# Substitutions in a nanobody against a fibulin Ig-like domain

The target is the fibulin C-terminal Ig-like domain-containing protein from Osteoglossocephalai.

Target sequence: MSRRRCERISCPNFMDCQNSPLRITYYQLSFQTNILIPAQIFRIGPSPAYSGDNIIISITRGNEENYFSTRKLNAFTGAVYLQRQVREPRDFLIDVEMKLLRQGTFTTFLARIYVFITTHSL

Starting nanobody, numbered sequentially along the chain: QVQLVESGGGLVQAGDSLRLSCAASGRTSSIVAMGWFRQAPGKERERVASIFLDAGSTDYADSVKGRFTISRDNAKRTLYLQMNTLKPEDTAVYYCAAKELFTPLYWGQGTQVTVSS

In silico complex, binder last:
């Protein structure tokens, strides 16, 4: 069966988020070529979430062929879906960006995700 | 190009242990994940265990959890599968697989494991 990974990106206090450079976290996900479409492959959001927080989620690199989409599940959680069937084994490298609006300031978090589509998922 | 060679298979009795080895050679520096698969006669090849080398995370098929352990010796470029408390249902050809970025899986030739009751 396919491997799916969900992660909430933590921002333990506001000052750390404002003073940190762009944070890049790498993920490796594995799915089979016969996975049912659409498939939720990734989730992202602040932990903890505070009143007034709002996120913007987007795929900023690697989605030129529209194999993936994003959906905001609520004010604090976004999801990434594989929305097109991958007919032959293939790897993707996508950048998923979450902008967190908190107390009038945006902080950007970057998830760089390798998505392995194989005949036998790891 | 990566080459994988399995060893350690054989005929054993139920309850015995075996340790499979998979020696990786060639351009192995870009391997990001490895795993063991098995295929019994008349069945589809199934994942037994996998390891993602960057984080060290492992995963196991439900049928082998608690009995099998995947590990790797980075210095020797060798993947291991320790199989304890073997059952007749574990009888299969066992394959080593490796994932390099932007390539299909590499497969070894397989090693036969036969567990008699």
């Amino acid at each position: 069966m396919s491997r799916r990974r969900c992660e909430r990106i933590s921002c333990p206090n506001f000052m750390d988020c404002q003073n940190s450079p762009l944070r890049i976290t790498y993920y490796q996900l594995s799915f089979q070529t016969n996975i049912l479409i659409p498939a939720q492959i990734f989730r992202i959001g602040p932990s903890p979430a505070y009143s007034g927080d709002n996120i913007i989620i987007s795929i900023t690199r690697g989605n030129e062929e529209n194999y993936f989409s994003t959906r905001k599940l609520n004010a604090f959680t976004g999801a990434v879906y594989l929305q097109r069937q991958v007919r032959e084994p293939r790897d993707f490298l996508i950048d998923v960006e979450m902008k967190l609006l908190r107390q009038g300031t945006f902080t950007t978090f970057l998830a760089r995700i390798y998505v392995f589509i194989t005949t036998h998922s790891l | 190009q990566v080459q994988l060679v399995e060893s350690g298979g054989g005929l054993v009795q139920a309850g015995d242990s075996l340790r499979l080895s998979c020696a990786a050679s060639g351009r192995t520096s870009s391997i990001v994940a490895m795993g063991w698969f098995r295929q019994a006669p008349g069945k589809e090849r199934e994942r037994v265990a996998s390891i993602f080398l960057d984080a060290g995370s492992t995963d196991y098929a439900d049928s082998v959890k608690g009995r099998f352990t995947i590990s790797r010796d980075n210095a020797k470029r060798t993947l291991y599968l320790q199989m304890n408390t073997l059952k007749p249902e574990d009888t299969a050809v066992y394959y080593c697989a490796a994932k390099e970025l932007f390539t299909p899986l590499y497969w070894g030739q397989g090693t036969q494991v036969t567990v008699s009751s």

All the structures and binding outcomes here were predicted by computation, and none was measured.

## Step 1: L101→M

With L101→M in CDR3, the modelled interface deteriorated. The leucine had rested against the target's Y114 and F116, whereas the variant could not be placed reliably. Methionine is also hydrophobic, but its flexible, unbranched chain probably fitted those rings less snugly.

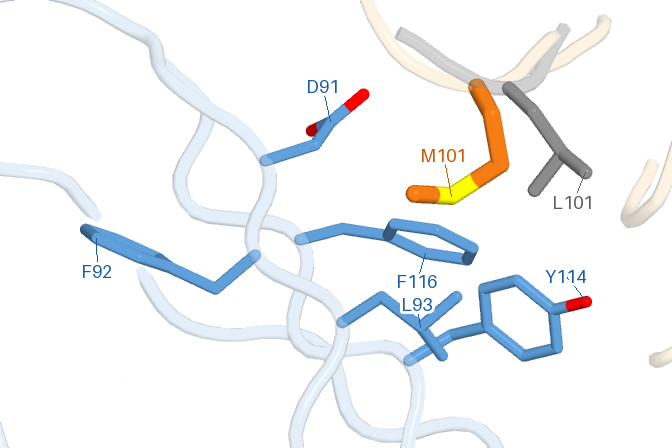
L101→M near target D91, L93, Y114 and F116, with the old side chain gray, the new one orange and target residues blue. These views use one predicted model apiece and draw its polar contacts as dashes; some don't hold up in repeat predictions, and the text doesn't count them.

## Step 2: L105→F

L105→F, also in CDR3, made the modelled interface deteriorate. Leucine had lain against T118 and L122 at the target's C-terminal end. No dependable binding geometry emerged with phenylalanine, whose rigid ring may have been the wrong shape for that space.

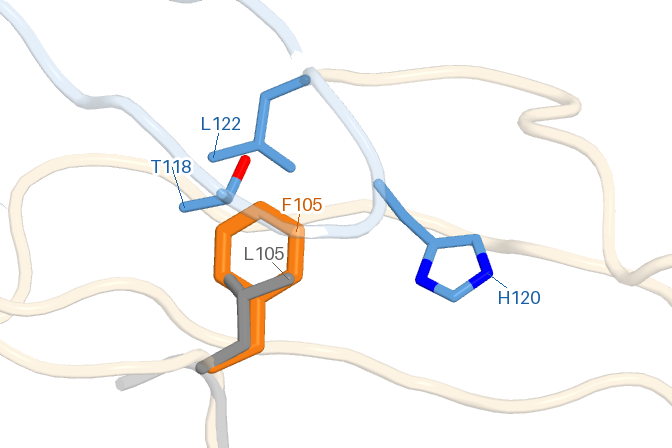
L105→F laid onto the earlier pose, with target T118, H120 and L122.

## Step 3: G35→S

The modelled interface deteriorated when G35→S was made in CDR1. Glycine had only grazed the target's L122, and the serine variant's position was uncertain. Even a small side chain may have crowded that leucine.

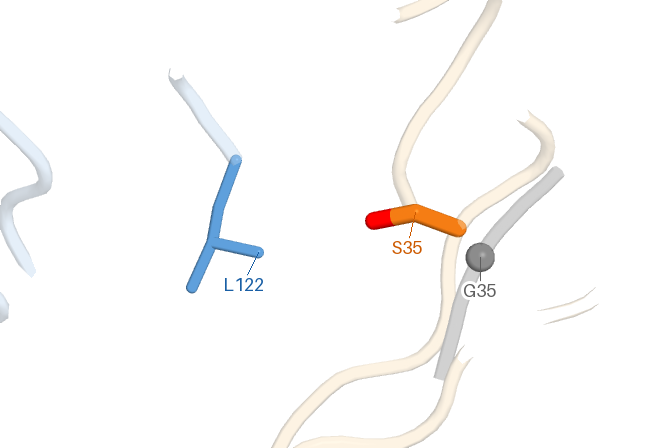
G35→S beside target L122.

## Step 4: L105→V

After L105→V, the modelled interface deteriorated. The complex became too uncertain to show whether leucine's contacts with target T118 and L122 survived. Since both a larger and a smaller hydrophobe had now fared poorly, fit seemed to matter more than hydrophobicity alone.

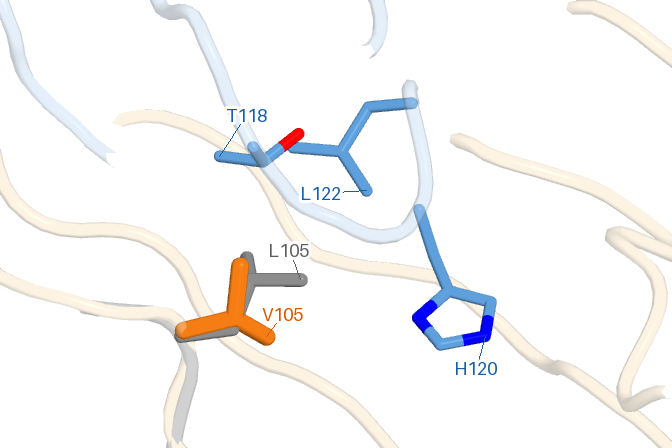
L105→V overlaid on the earlier pose, with target T118, H120 and L122.

## Step 5: F102→L

F102→L in CDR3 caused the modelled interface to deteriorate. Phenylalanine had contacted the target's D91 and Y114 while its backbone hydrogen-bonded to D91, but the variant had no well-defined placement. Leucine offers the same backbone groups, so the ring itself was probably helping to seat the loop.

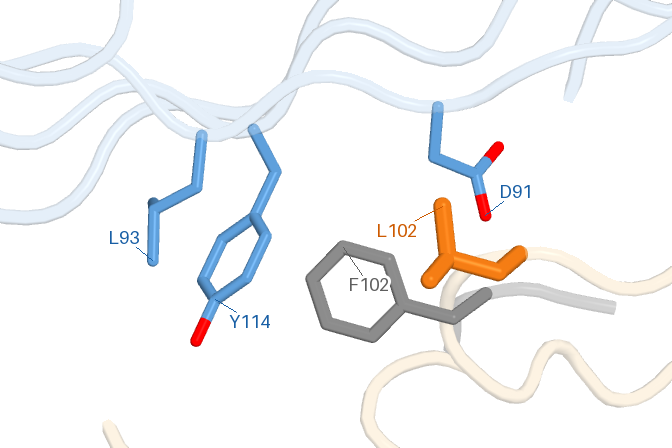
F102→L with target D91, L93 and Y114.

## Step 6: F52→H

With F52→H in CDR2, the modelled interface deteriorated. Phenylalanine had spanned the target's R3, Q28, F116 and L122, and without it the docking became unreliable. A smaller, more polar ring was presumably a poor cover for this partly hydrophobic surface.

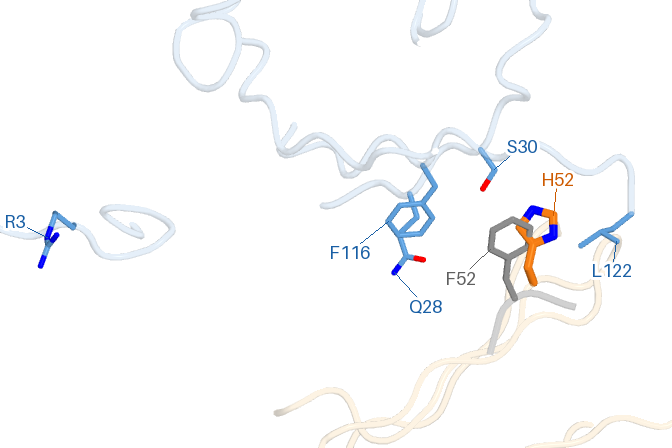
F52→H among target R3, Q28, F116 and L122.

## Step 7: T103→K

T103→K in CDR3 left the modelled interface essentially unchanged. Like threonine, lysine only brushed the target's D91, forming no salt bridge despite their opposite charges. Elsewhere, binder F52 lost contact with target L122. The starting design remained the current lead.

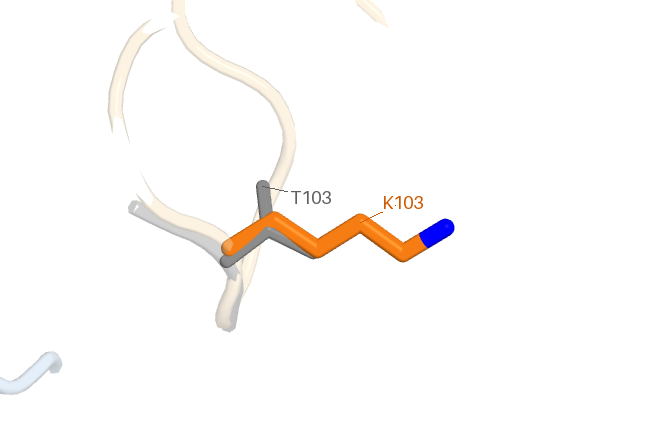
T103→K, with no target residue close enough to draw.

## Step 8: K99→Y

The modelled interface deteriorated with K99→Y in CDR3. Lysine had done two jobs, forming a salt bridge with the target's D91 and lying against its F116 and L122. The variant could not be positioned with confidence, plausibly because tyrosine supplied nonpolar surface but no charge to pair with the aspartate.

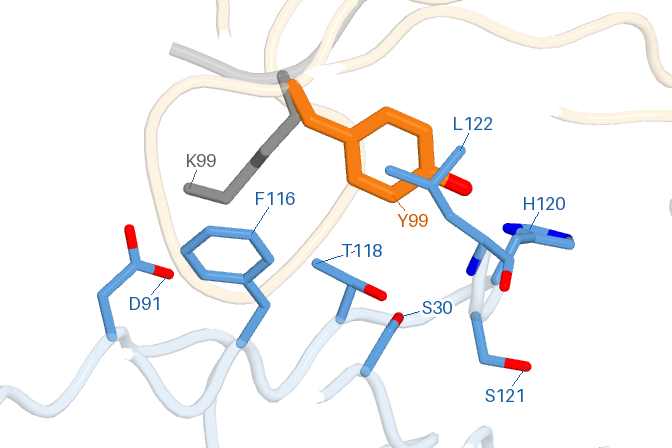
K99→Y laid onto the earlier pose, with target D91, F116 and L122.

## Step 9: S57→T

On making S57→T in CDR2, the modelled interface deteriorated. Serine had hydrogen-bonded to the target's R3, while the threonine variant's binding mode was unresolved. The hydroxyl was retained, so the added methyl may have disturbed its orientation or the local backbone.

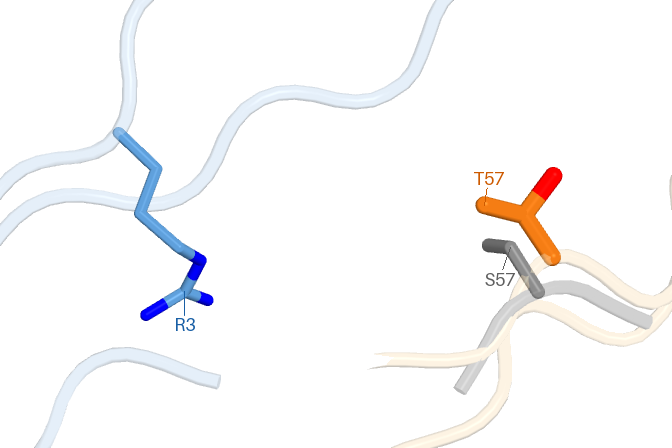
S57→T beside target R3.

## Step 10: G35→Y

G35→Y saw the modelled interface deteriorate. Glycine's glancing contact with target L122 gave way to a complex with no trustworthy arrangement. Together with the serine result, this suggested little room for a side chain here.

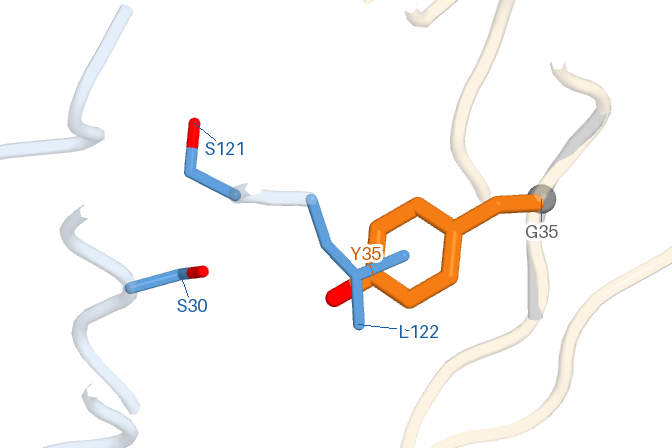
G35→Y overlaid on the earlier pose, with target S30, S121 and L122.

## Step 11: T103→R

With T103→R, the modelled interface improved, and this variant became the current lead. The contacts did not explain the gain, since arginine, like threonine, merely skimmed the target's D91. Lysine had made no real difference here, so positive charge alone was an unlikely cause.

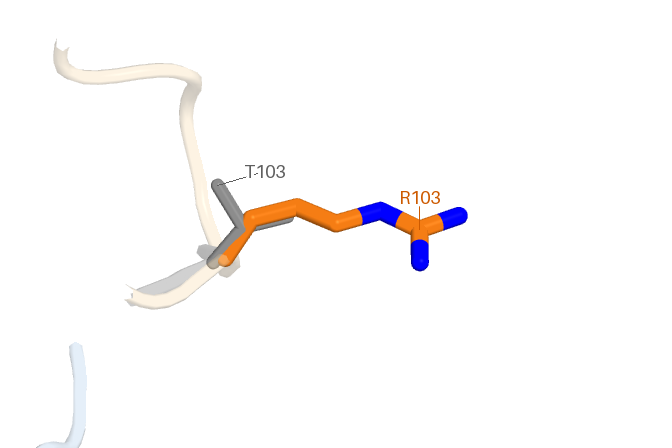
T103→R with the old binder laid onto the new pose and no target residue near enough to draw.

## Step 12: L101→M

When L101→M was tried on the current lead, now carrying R103, the modelled interface deteriorated sharply. Leucine had still been lying against target Y114 and F116, and methionine again left the placement uncertain. The repeat strengthened the inference that leucine's branched shape suited this aromatic patch.

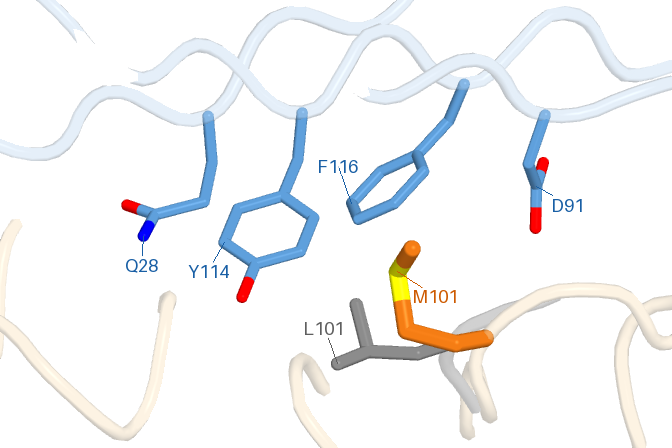
L101→M with target Q28, D91, Y114 and F116.

## Step 13: L105→I

L105→I led the modelled interface to deteriorate. In the current lead, leucine touched the target's T118, H120 and L122, but its isomer yielded no convincing complex. Isoleucine has the same volume and branches nearer the backbone. As with phenylalanine and valine, the likely problem was losing leucine's particular shape.

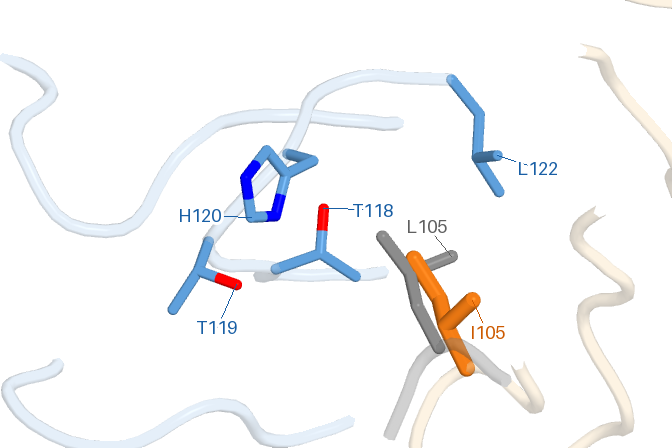
L105→I near target T118, H120 and L122.

## Step 14: V32→L

The modelled interface deteriorated markedly after V32→L in CDR1. Valine had sat against the target's F116, whereas the variant could not be docked dependably. The longer side chain may have overfilled a close contact or altered the loop's conformation.

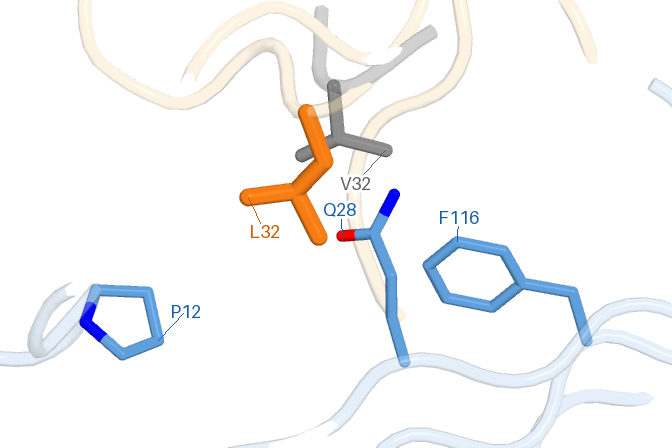
V32→L with target P12, Q28 and F116.

## Step 15: D54→P

D54→P in CDR2 improved the modelled interface greatly, and it joined R103 in the current lead. Aspartate had contacted the target's I9 and S10, hydrogen-bonding to both the side chain and backbone of S10. Proline lay instead against the target's Y26 and Y114, and the nanobody shifted its position.

Binder F52 gained contacts with target Y26 and Y27, and binder V32 moved from target F116 to Y114. Binder L101 lost target F116, and binder K99 lost target T118. Proline's nonpolar ring suits tyrosine faces and also restricts the backbone, and either property may have favored the new arrangement. Giving up hydrogen bonds was evidently affordable in the model.

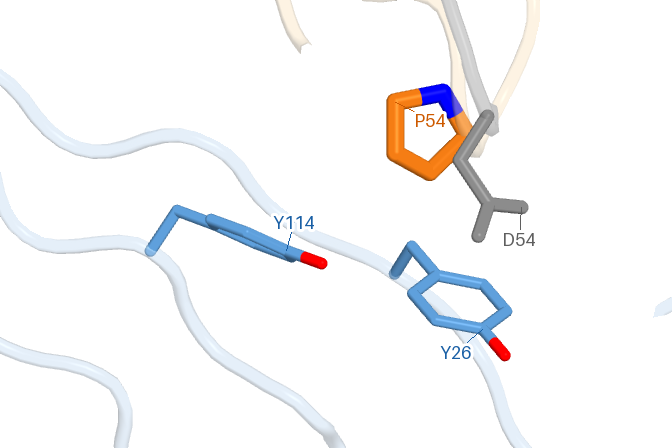
D54→P with target Y26 and Y114, the old binder laid onto the new pose.

## Step 16: A98→Y

After A98→Y in CDR3, the modelled interface stayed about the same. Neither alanine nor tyrosine made a persistent contact with the target, so the extra bulk apparently had nothing to engage. The current lead kept its alanine.

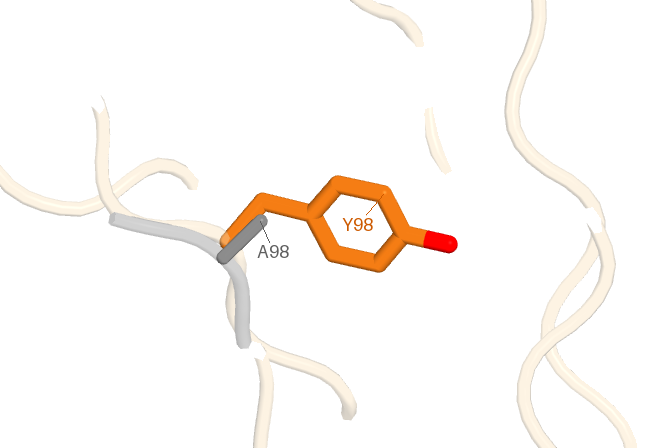
A98→Y, with no target residue within drawing range.

## Step 17: A33→L

The modelled interface improved with A33→L in CDR1, and the substitution was kept. Alanine had scarcely reached the target's Q28 and L122, while leucine settled against both, probably filling space left by the methyl group. Around target L122, the binder's framework R47 gained a hydrogen bond to that residue's backbone, and binder F37 lost its contact.

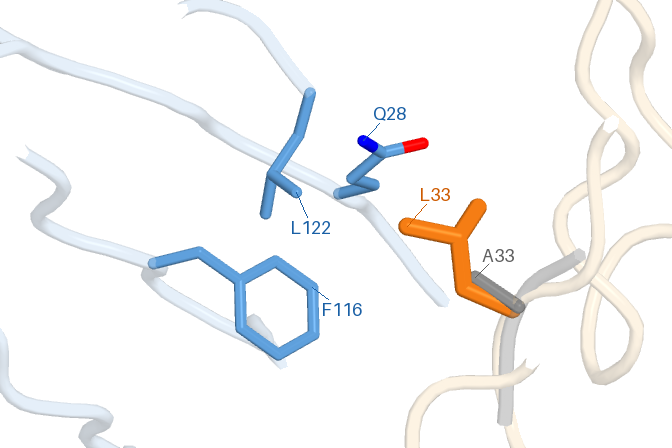
A33→L with target Q28, F116 and L122.

## The final design

The best design combined A33→L + D54→P + T103→R. Its modelled interface was greatly improved over the start and was predicted with confidence.

Final nanobody sequence: QVQLVESGGGLVQAGDSLRLSCAASGRTSSIVLMGWFRQAPGKERERVASIFLPAGSTDYADSVKGRFTISRDNAKRTLYLQMNTLKPEDTAVYYCAAKELFRPLYWGQGTQVTVSS

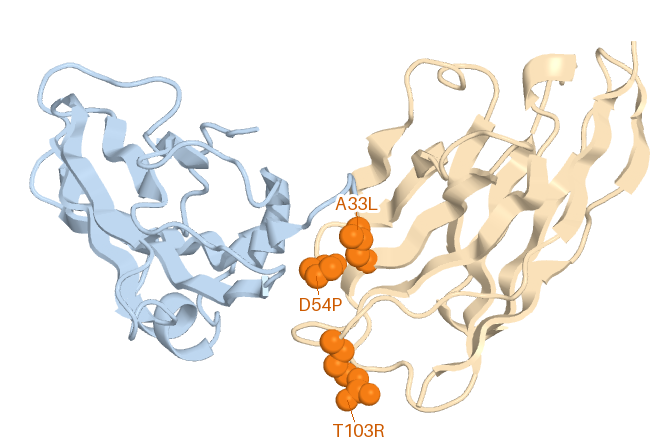
The whole final complex, with the target pale blue, the binder pale orange and the side chains that differ from the start as orange spheres.

## What this target wants from a binder

The predictions favored nonpolar cover over the target's strands, particularly at Y26 and Y114. In the final model, binder P54 lay against both tyrosines, F52 spanned target Y26, Y27, Q28 and Y114, and V32 met Y114. That argues for proline at binder position 54, a hydrophobic aromatic at 52 and a compact branched residue at 32.

Target D91 was the polar anchor, taking a salt bridge from binder K99 and a hydrogen bond from the backbone of binder F102. The models favored keeping that positive charge and that ring, with binder L101 alongside against target D91, L93 and Y114. Arginine was preferred at binder position 103, for reasons the contacts did not reveal.

The target's terminal L122 was held by binder L33, L105 and R47, the last hydrogen-bonding to its backbone. Leucine was the favored side chain at both 33 and 105.

The predictions disfavored adding a side chain at binder G35, lengthening V32, making F52 more polar or removing the charge of K99. They also went against seemingly conservative swaps at binder S57, L101, F102 and L105, although all these losses came before the nanobody shifted and were not retested afterwards. Extra bulk helped where a short side chain already pointed at the target, as at binder position 33, and made no clear difference at 98, where it found no partner.